The target is a nucleoside hydrolase.

Target sequence: MTDYPERWSQVEVTFIDGSIETYQLKVGSSFGRHLAKQAGEDNVLTLLCGPKVHSFPLASVRSWTLSEIEGKPE

Starting binder: LKLIPTVKNDGTLTVIVDLDGKGKVTKDAQFSKKTAKRLAKALRKAQKKGDYNAIPKEFAKAVKKASAKEKLQARQLAAIILNVIEEAQ

In silico complex, binder last:
């Protein structure tokens, strides 16, 4: 039949030092609650970006947002 | 619903989430080959039991002796797989 469309989200991380980094995750927007729950439990914000994983101590993160984007990022 | 895990020689774990008539979703994550094999076994176990909510616990068992990075990565992957299932329902 047809493949289930791949969903992509962008996570923008603002760090305590004011720097901003952006990551793309192969997930839909409802994943945000899972990401928040795990970050709180682990005190580490973990972003699985395909073969790479990025881990930030939660204390170094001022804020982050997850928003779904249309299509696969470049 | 079917979970089809494959481990590549470089340790890439590829998980196909077959949503039956709704289509298939593929998720990839890089681990050591030993860890990837253990995670694949855990996914096959959850599939056999029909209990996908057990995936986080089975993943935790599979990475008990792995590096801290692999433990975090496995927890994230488990949550991603469950989220795919939740979104498809």
């Amino acid at each position: 039949m047809t493949d289930y469309p791949e969903r992509w989200s962008q996570v923008e991380v603002t760090f305590i030092d004011g720097s901003i980094e952006t990551y793309q995750l192969k997930v839909g927007s409802s994943f945000g609650r899972h990401l928040a729950k795990q970050a709180g439990e682990d005190n580490v914000l973990t972003l699985l970006c395909g073969p790479k994983v990025h881990s930030f101590p939660l204390a170094s993160v001022r804020s982050w947002t997850l928003s779904e984007i249309e299509g696969k990022p470049e | 619903l079917k979970l089809i895990p494959t481990v590549k020689n470089d340790g890439t774990l590829t998980v196909i989430v077959d949503l039956d008539g709704k289509g298939k979703v593929t998720k990839d994550a890089q681990f050591s080959k030993k860890t990837a094999k253990r995670l694949a076994k855990a996914l096959r176990k959850a599939q056999k039991k029909g209990d996908y909510n057990a995936i986080p616990k089975e993943f935790a068992k599979a990475v008990k002796k792995a590096s801290a990075k692999e433990k975090l990565q496995a927890r994230q992957l488990a949550a991603i797989i469950l989220n795919v299932i939740e979104e498809a329902q």

All structures and effects on binding here are a model's predictions, presumably reasonable guesses but never measured.

## Design 1: N83D

The binder's N83, in its third helix, hydrogen-bonds to target S30 and rests against F31 and H34. Variant N83D is predicted to be a compromised binder. The model finds no convincing way to dock it, perhaps because a carboxylate is costly to bury beside F31. The starting binder remains the working design.

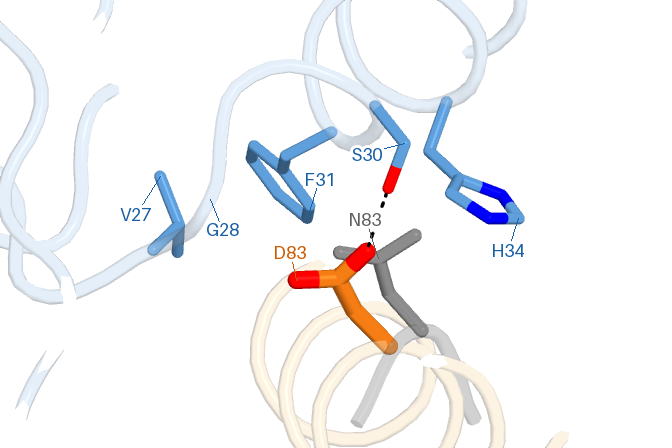
N83D near target S30, F31 and H34, with the old side chain gray, the new one orange and target residues blue. These views use one predicted model apiece and draw its polar contacts as dashes; the text goes by what most predictions agree on, which may be fewer bonds.

## Design 2: E86Y

One turn along, binder E86 forms a salt bridge with target R33 and a hydrogen bond with H34. The binder bearing E86Y is predicted to stick about as well as the working design. Tyrosine makes no lasting contact, so those polar interactions seem dispensable. The mutation is not kept.

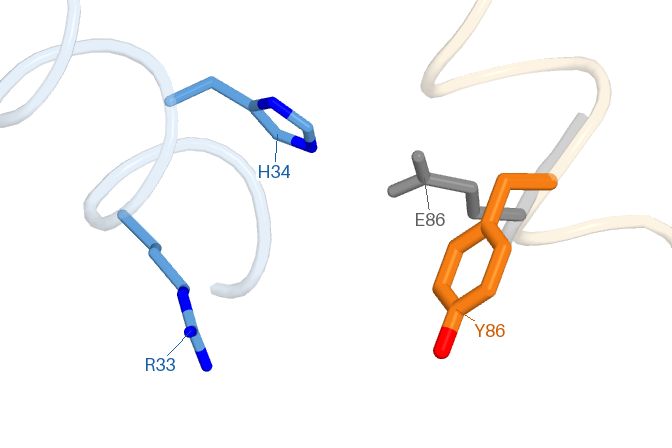
E86Y near target R33 and H34.

## Design 3: E86P

The same glutamate, partner of target R33 and H34, now becomes proline. What follows for predicted binding is severe impairment, with no reliable docked structure. Since tyrosine gives up those contacts harmlessly, the likely cause is proline distorting the helix. The working design stands.

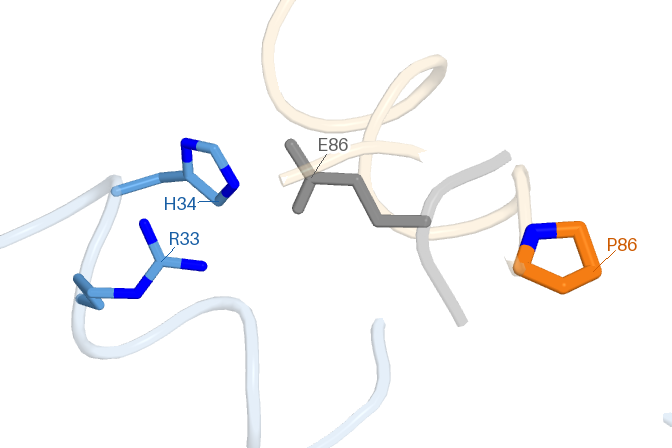
E86P near target R33 and H34.

## Design 4: K22L/D28L/E87W

Binder K22, in a loop, grazes target T2 and Y4, while D28, in the third strand, grazes G50. E87, near the helix's end, pairs with target R7 and hydrogen-bonds to S30. The computed call on K22L/D28L/E87W: far worse. No dependable complex emerges. Trading charges for hydrophobic groups may spoil polar contacts, but no single mutation can be blamed, and all are dropped.

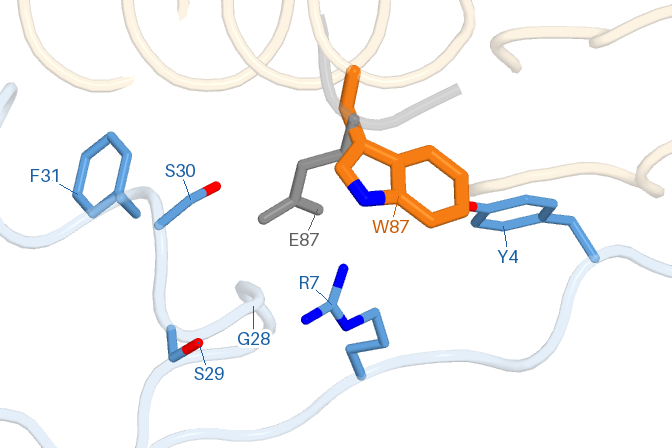
E87W near target R7, S30 and F31, with the variant laid onto the earlier design's pose.

## Design 5: I80M

Binder I80 faces a hydrophobic patch of target V27, F31 and L48 from the third helix. The I80M variant gains a great deal of predicted affinity. Methionine keeps those neighbors and also reaches target L25, suggesting that a longer, flexible side chain fills the patch more completely. This becomes the working design.

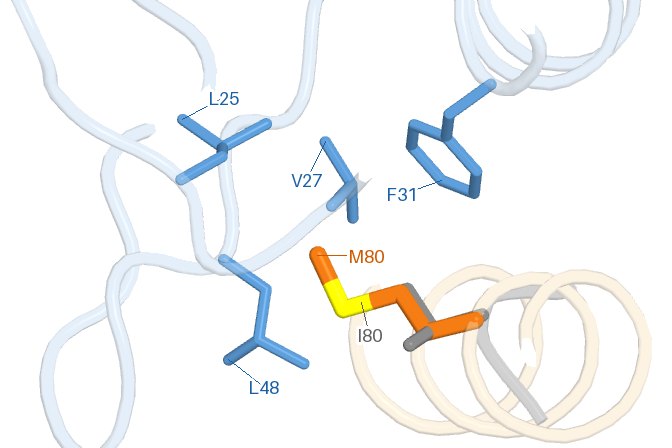
I80M among target L25, V27, F31 and L48.

## Design 6: L19N

The binder's loop residue L19 lies against target Y4. Variant L19N is predicted to be roughly equivalent to the working design. Asparagine makes no steady contact, so this hydrophobic touch probably contributes little. Leucine stays.

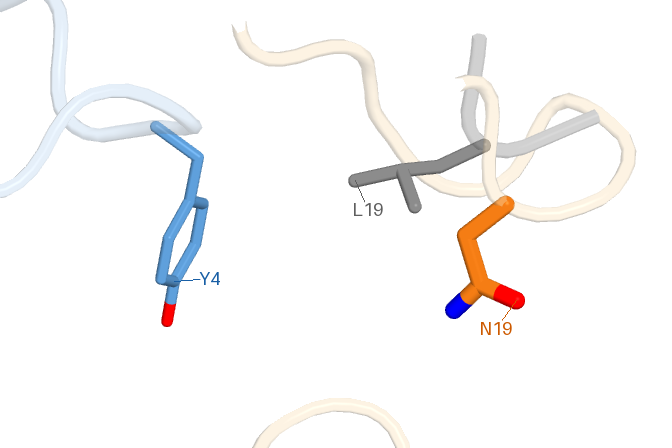
L19N near target Y4.

## Design 7: D28E

Binder D28 now sits against target G50. The binder bearing D28E is expected to stick about as well as the working design. Glutamate only brushes target L48, G50 and P51, which offer no positive charge to reward its extra reach. It is not adopted.

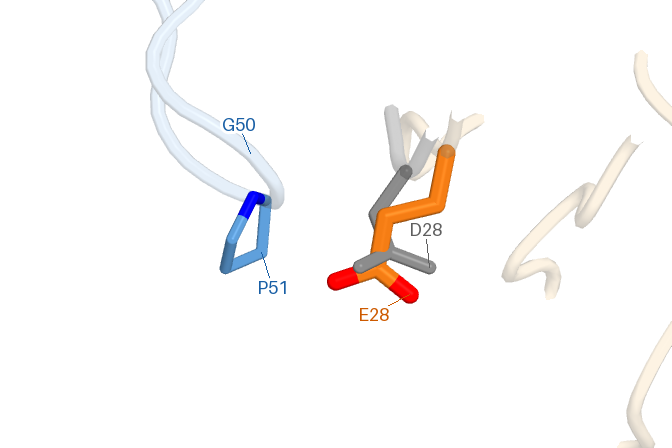
D28E near target G50 and P51.

## Design 8: Q73F

Binder Q73, in the third helix, leans on target V53, and here becomes phenylalanine. The predicted result is impaired binding. The ring touches target T46 and V53, but binder K69 loses V53 and contacts with target Q38 rearrange. It may be too bulky for its neighbors, and is discarded.

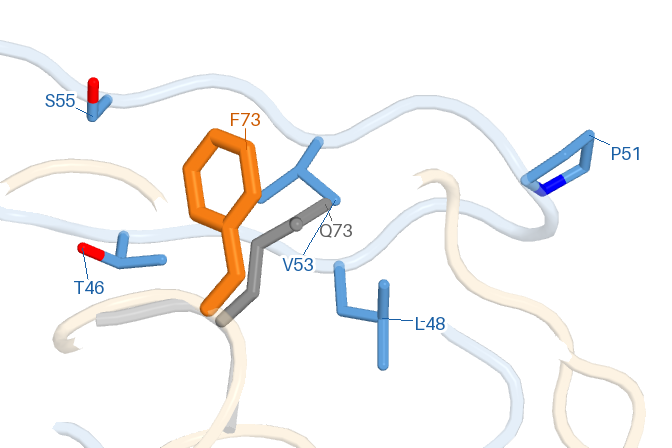
Q73F near target T46, L48 and V53.

## Design 9: K27P

In the binder's third strand, K27 hydrogen-bonds to the backbone of target K26. The model's call on K27P: worse. Proline touches K26 but cannot donate a hydrogen bond, and nearby binder V25 and T26 lose their hold on target E6. Proline probably unsettles the strand, so lysine stays.

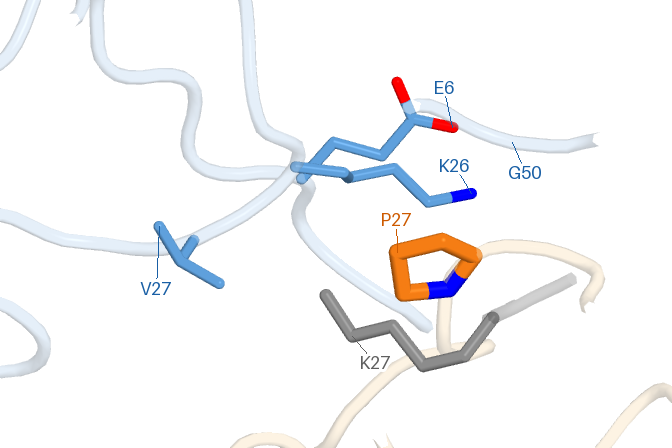
K27P near target E6, K26 and V27.

## Design 10: T12I/D28E/Q30E

Binder T12, in the second strand, has no steady partner, while D28 meets target G50 and Q30 skims P51. The T12I/D28E/Q30E variant roughly keeps its predicted affinity. The new residues all contact target P51, and E30 adds a backbone hydrogen bond to it, while binder V25 loses target E6. The added contacts bring no net benefit, and the set is dropped.

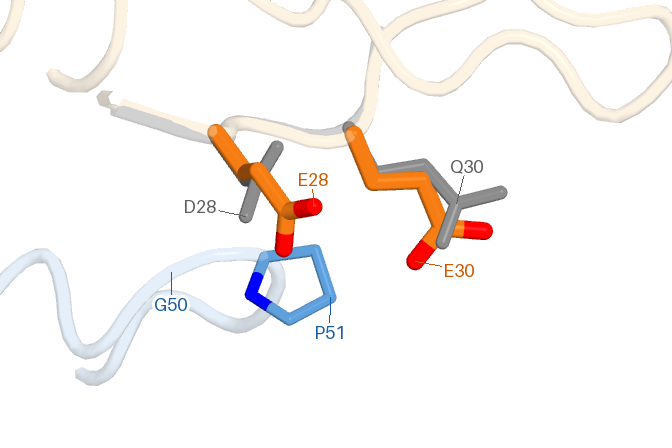
D28E/Q30E near target G50 and P51.

## Design 11: K27R/E87N/A88Q

Binder K27 bonds to target K26's backbone, E87 engages target R7 and S30, and A88 has no regular contact. Variant K27R/E87N/A88Q is predicted to be a badly compromised binder. R27 gains a salt bridge to target E6 and Q88 grazes Y4, but N87 has only a neutral hydrogen bond and packing with R7. Binder M80 also loses target L25. These losses may outweigh the gains, though the mutations cannot be separated. None is kept.

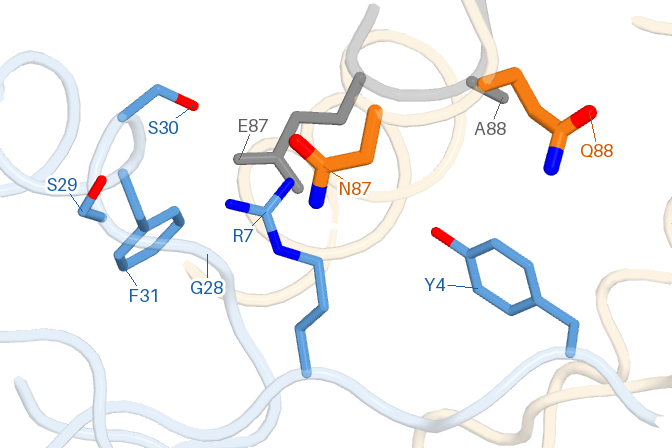
E87N/A88Q near target Y4, R7 and S30.

## Design 12: Q73E

Binder Q73, resting on target V53, is swapped for its charged counterpart. The binder bearing Q73E is predicted to stick far worse than the working design. Glutamate leaves V53 and only brushes L48, while binder T26 loses its backbone bonds to target E6 and K26. A charge near this hydrophobic surface plausibly shifts the whole binder. The working design stands.

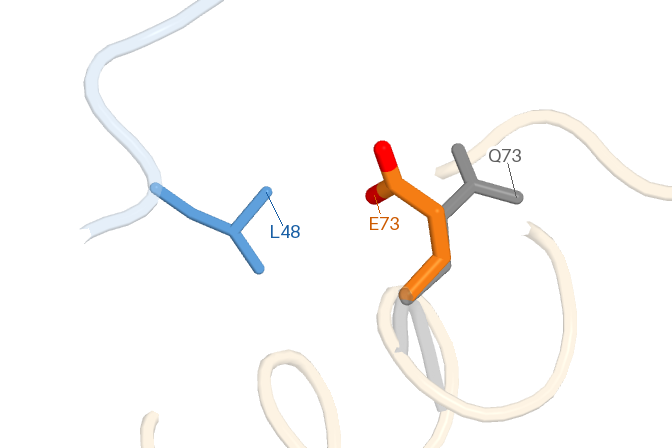
Q73E near target L48, with the old binder laid onto the new pose.

## Design 13: N9K/M80I/N83H

Binder N9 sits in a loop without a steady partner, M80 fills the hydrophobic patch, and N83 meets target S30, F31 and H34. Changing them together is predicted to impair binding. K9 finds no partner and H83 keeps asparagine's neighbors, but I80 lacks target L25 and V27. Given design 5, losing methionine is the likeliest cause, though it is not isolated here. The set is dropped.

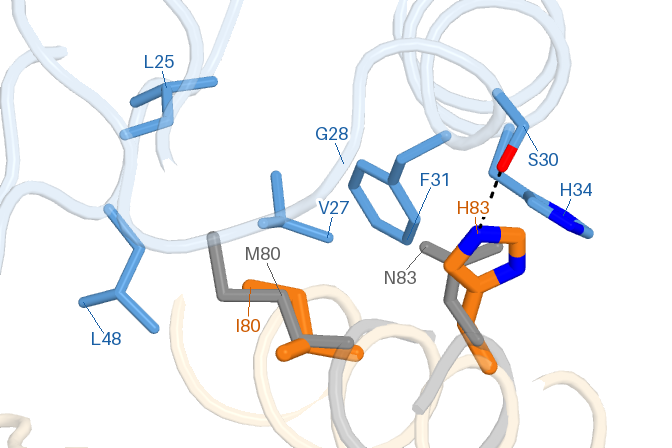
M80I/N83H near target L25, V27, S30, F31, H34 and L48.

## Design 14: T12I/K24P/K69R

Binder T12 has no stable contact, loop residue K24 skims target Y4 and E6, and helical K69 touches V53. The computed call on T12I/K24P/K69R: better. I12 meets target P51, P24 stays lightly engaged, and R69 keeps V53. Binder T26 also gains a side-chain hydrogen bond to target K26. Proline may steady the loop, but the credit belongs to the set, which enters the working design.

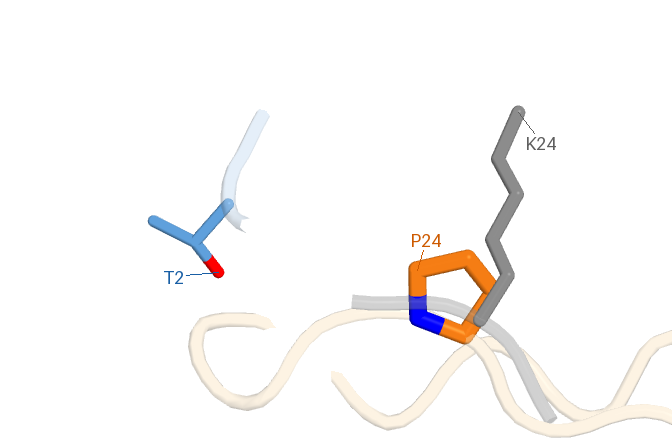
K24P near target T2.

## Design 15: K22L/R69A/L77A

Binder K22 now lies against target Y4, while helical R69 and L77 cover V53 and L48. The K22L/R69A/L77A variant loses much of its predicted affinity. A69 loses contact, A77 scarcely reaches L48, and L22 only grazes the target's N-terminal stretch. Stripping the helix's packing is a plausible cause, although K22L also appeared in design 4 and may contribute. All are discarded.

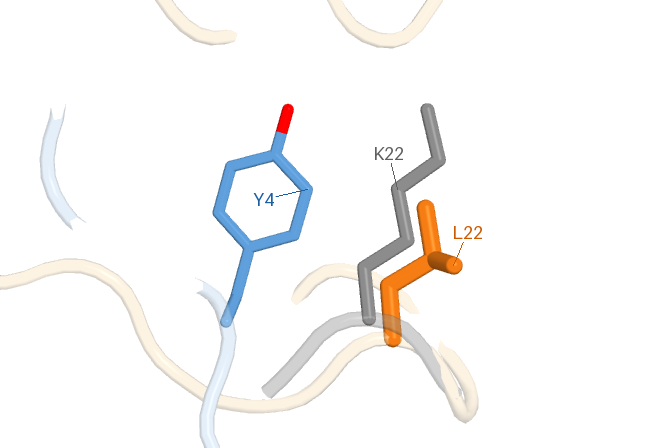
K22L near target Y4.

## Design 16: Q73A

Binder Q73, still against target V53, becomes alanine. Variant Q73A is predicted to be an improved binder. Alanine retains V53, and the contacts alone do not explain the gain. A small, neutral, helix-favoring residue may suit a tight spot, consistent with the penalties for phenylalanine and glutamate. It joins the working design.

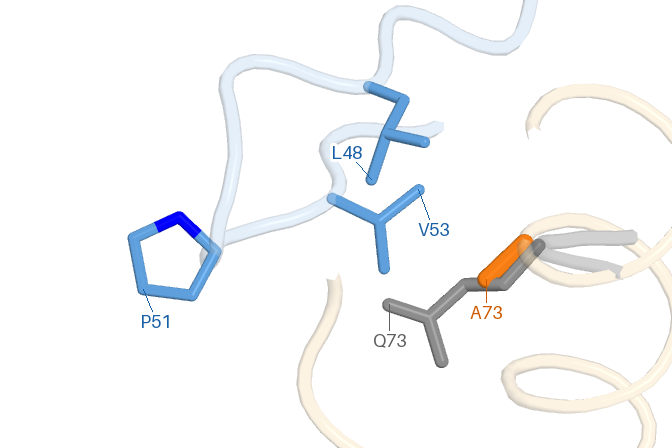
Q73A near target L48, P51 and V53.

## Design 17: T26V

Binder T26, in the third strand, makes backbone hydrogen bonds with target E6 and K26, plus a side-chain bond to K26. The binder bearing T26V is predicted to stick worse than the working design. Valine keeps the backbone bonds but lacks the hydroxyl, which probably matters here. Binder Q76 and N83 also lose hydrogen bonds to target Q38 and H34. Threonine stays.

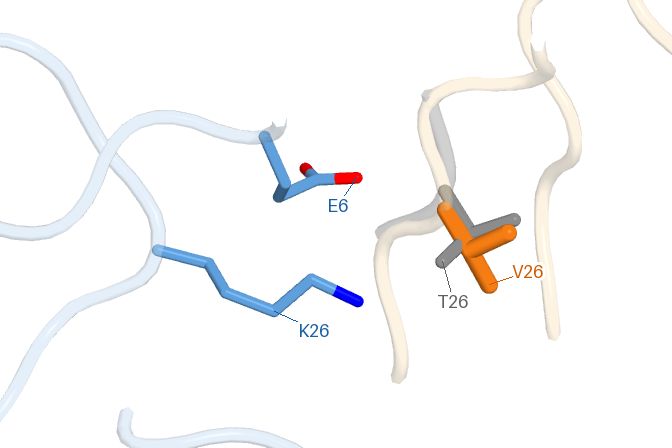
T26V near target E6 and K26.

## What the target wants

The best overall is design 16, carrying T12I/K24P/K69R/Q73A/I80M and predicted to bind far better than the starting binder.

Final sequence: LKLIPTVKNDGILTVIVDLDGKGPVTKDAQFSKKTAKRLAKALRKAQKKGDYNAIPKEFAKAVKKASAREKLAARQLAAMILNVIEEAQ

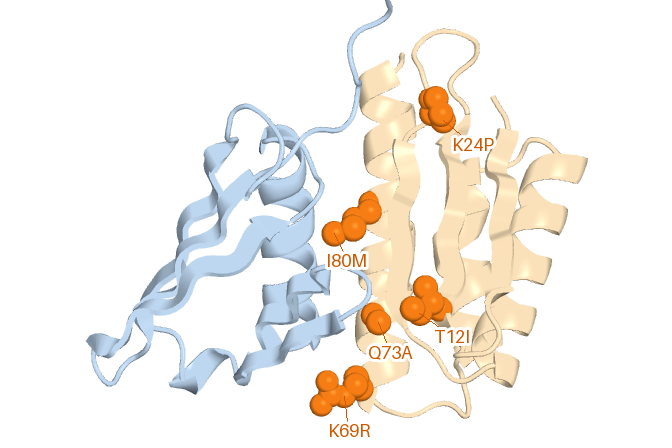
The final complex, with the target pale blue, the binder pale orange and side chains that differ from the start as orange spheres.

The predictions favor a helix laid over the target's hydrophobic L25, V27, F31, L48 and V53. On the binder, that means flexible methionine at 80, small neutral alanine at 73, and probably substantial side chains at 69 and 77. Around this core, neutral N83 bonds to target S30 and H34, while binder E87 pairs with target R7, an interaction changed only alongside other mutations. Binder R75, paired with target E41 and D42, and Q76, bonded to Q38, are prominent but untested.

The binder's third strand supplies a second grip, favoring threonine at 26 and a hydrogen-bond donor at 27 against target K26. Positions 19, 28 and 86 tolerate some substitution. The predictions argue against acidic residues at 73 and 83, a bulky ring at 73, and proline at 27 or 86, although proline is accommodated in the loop at 24.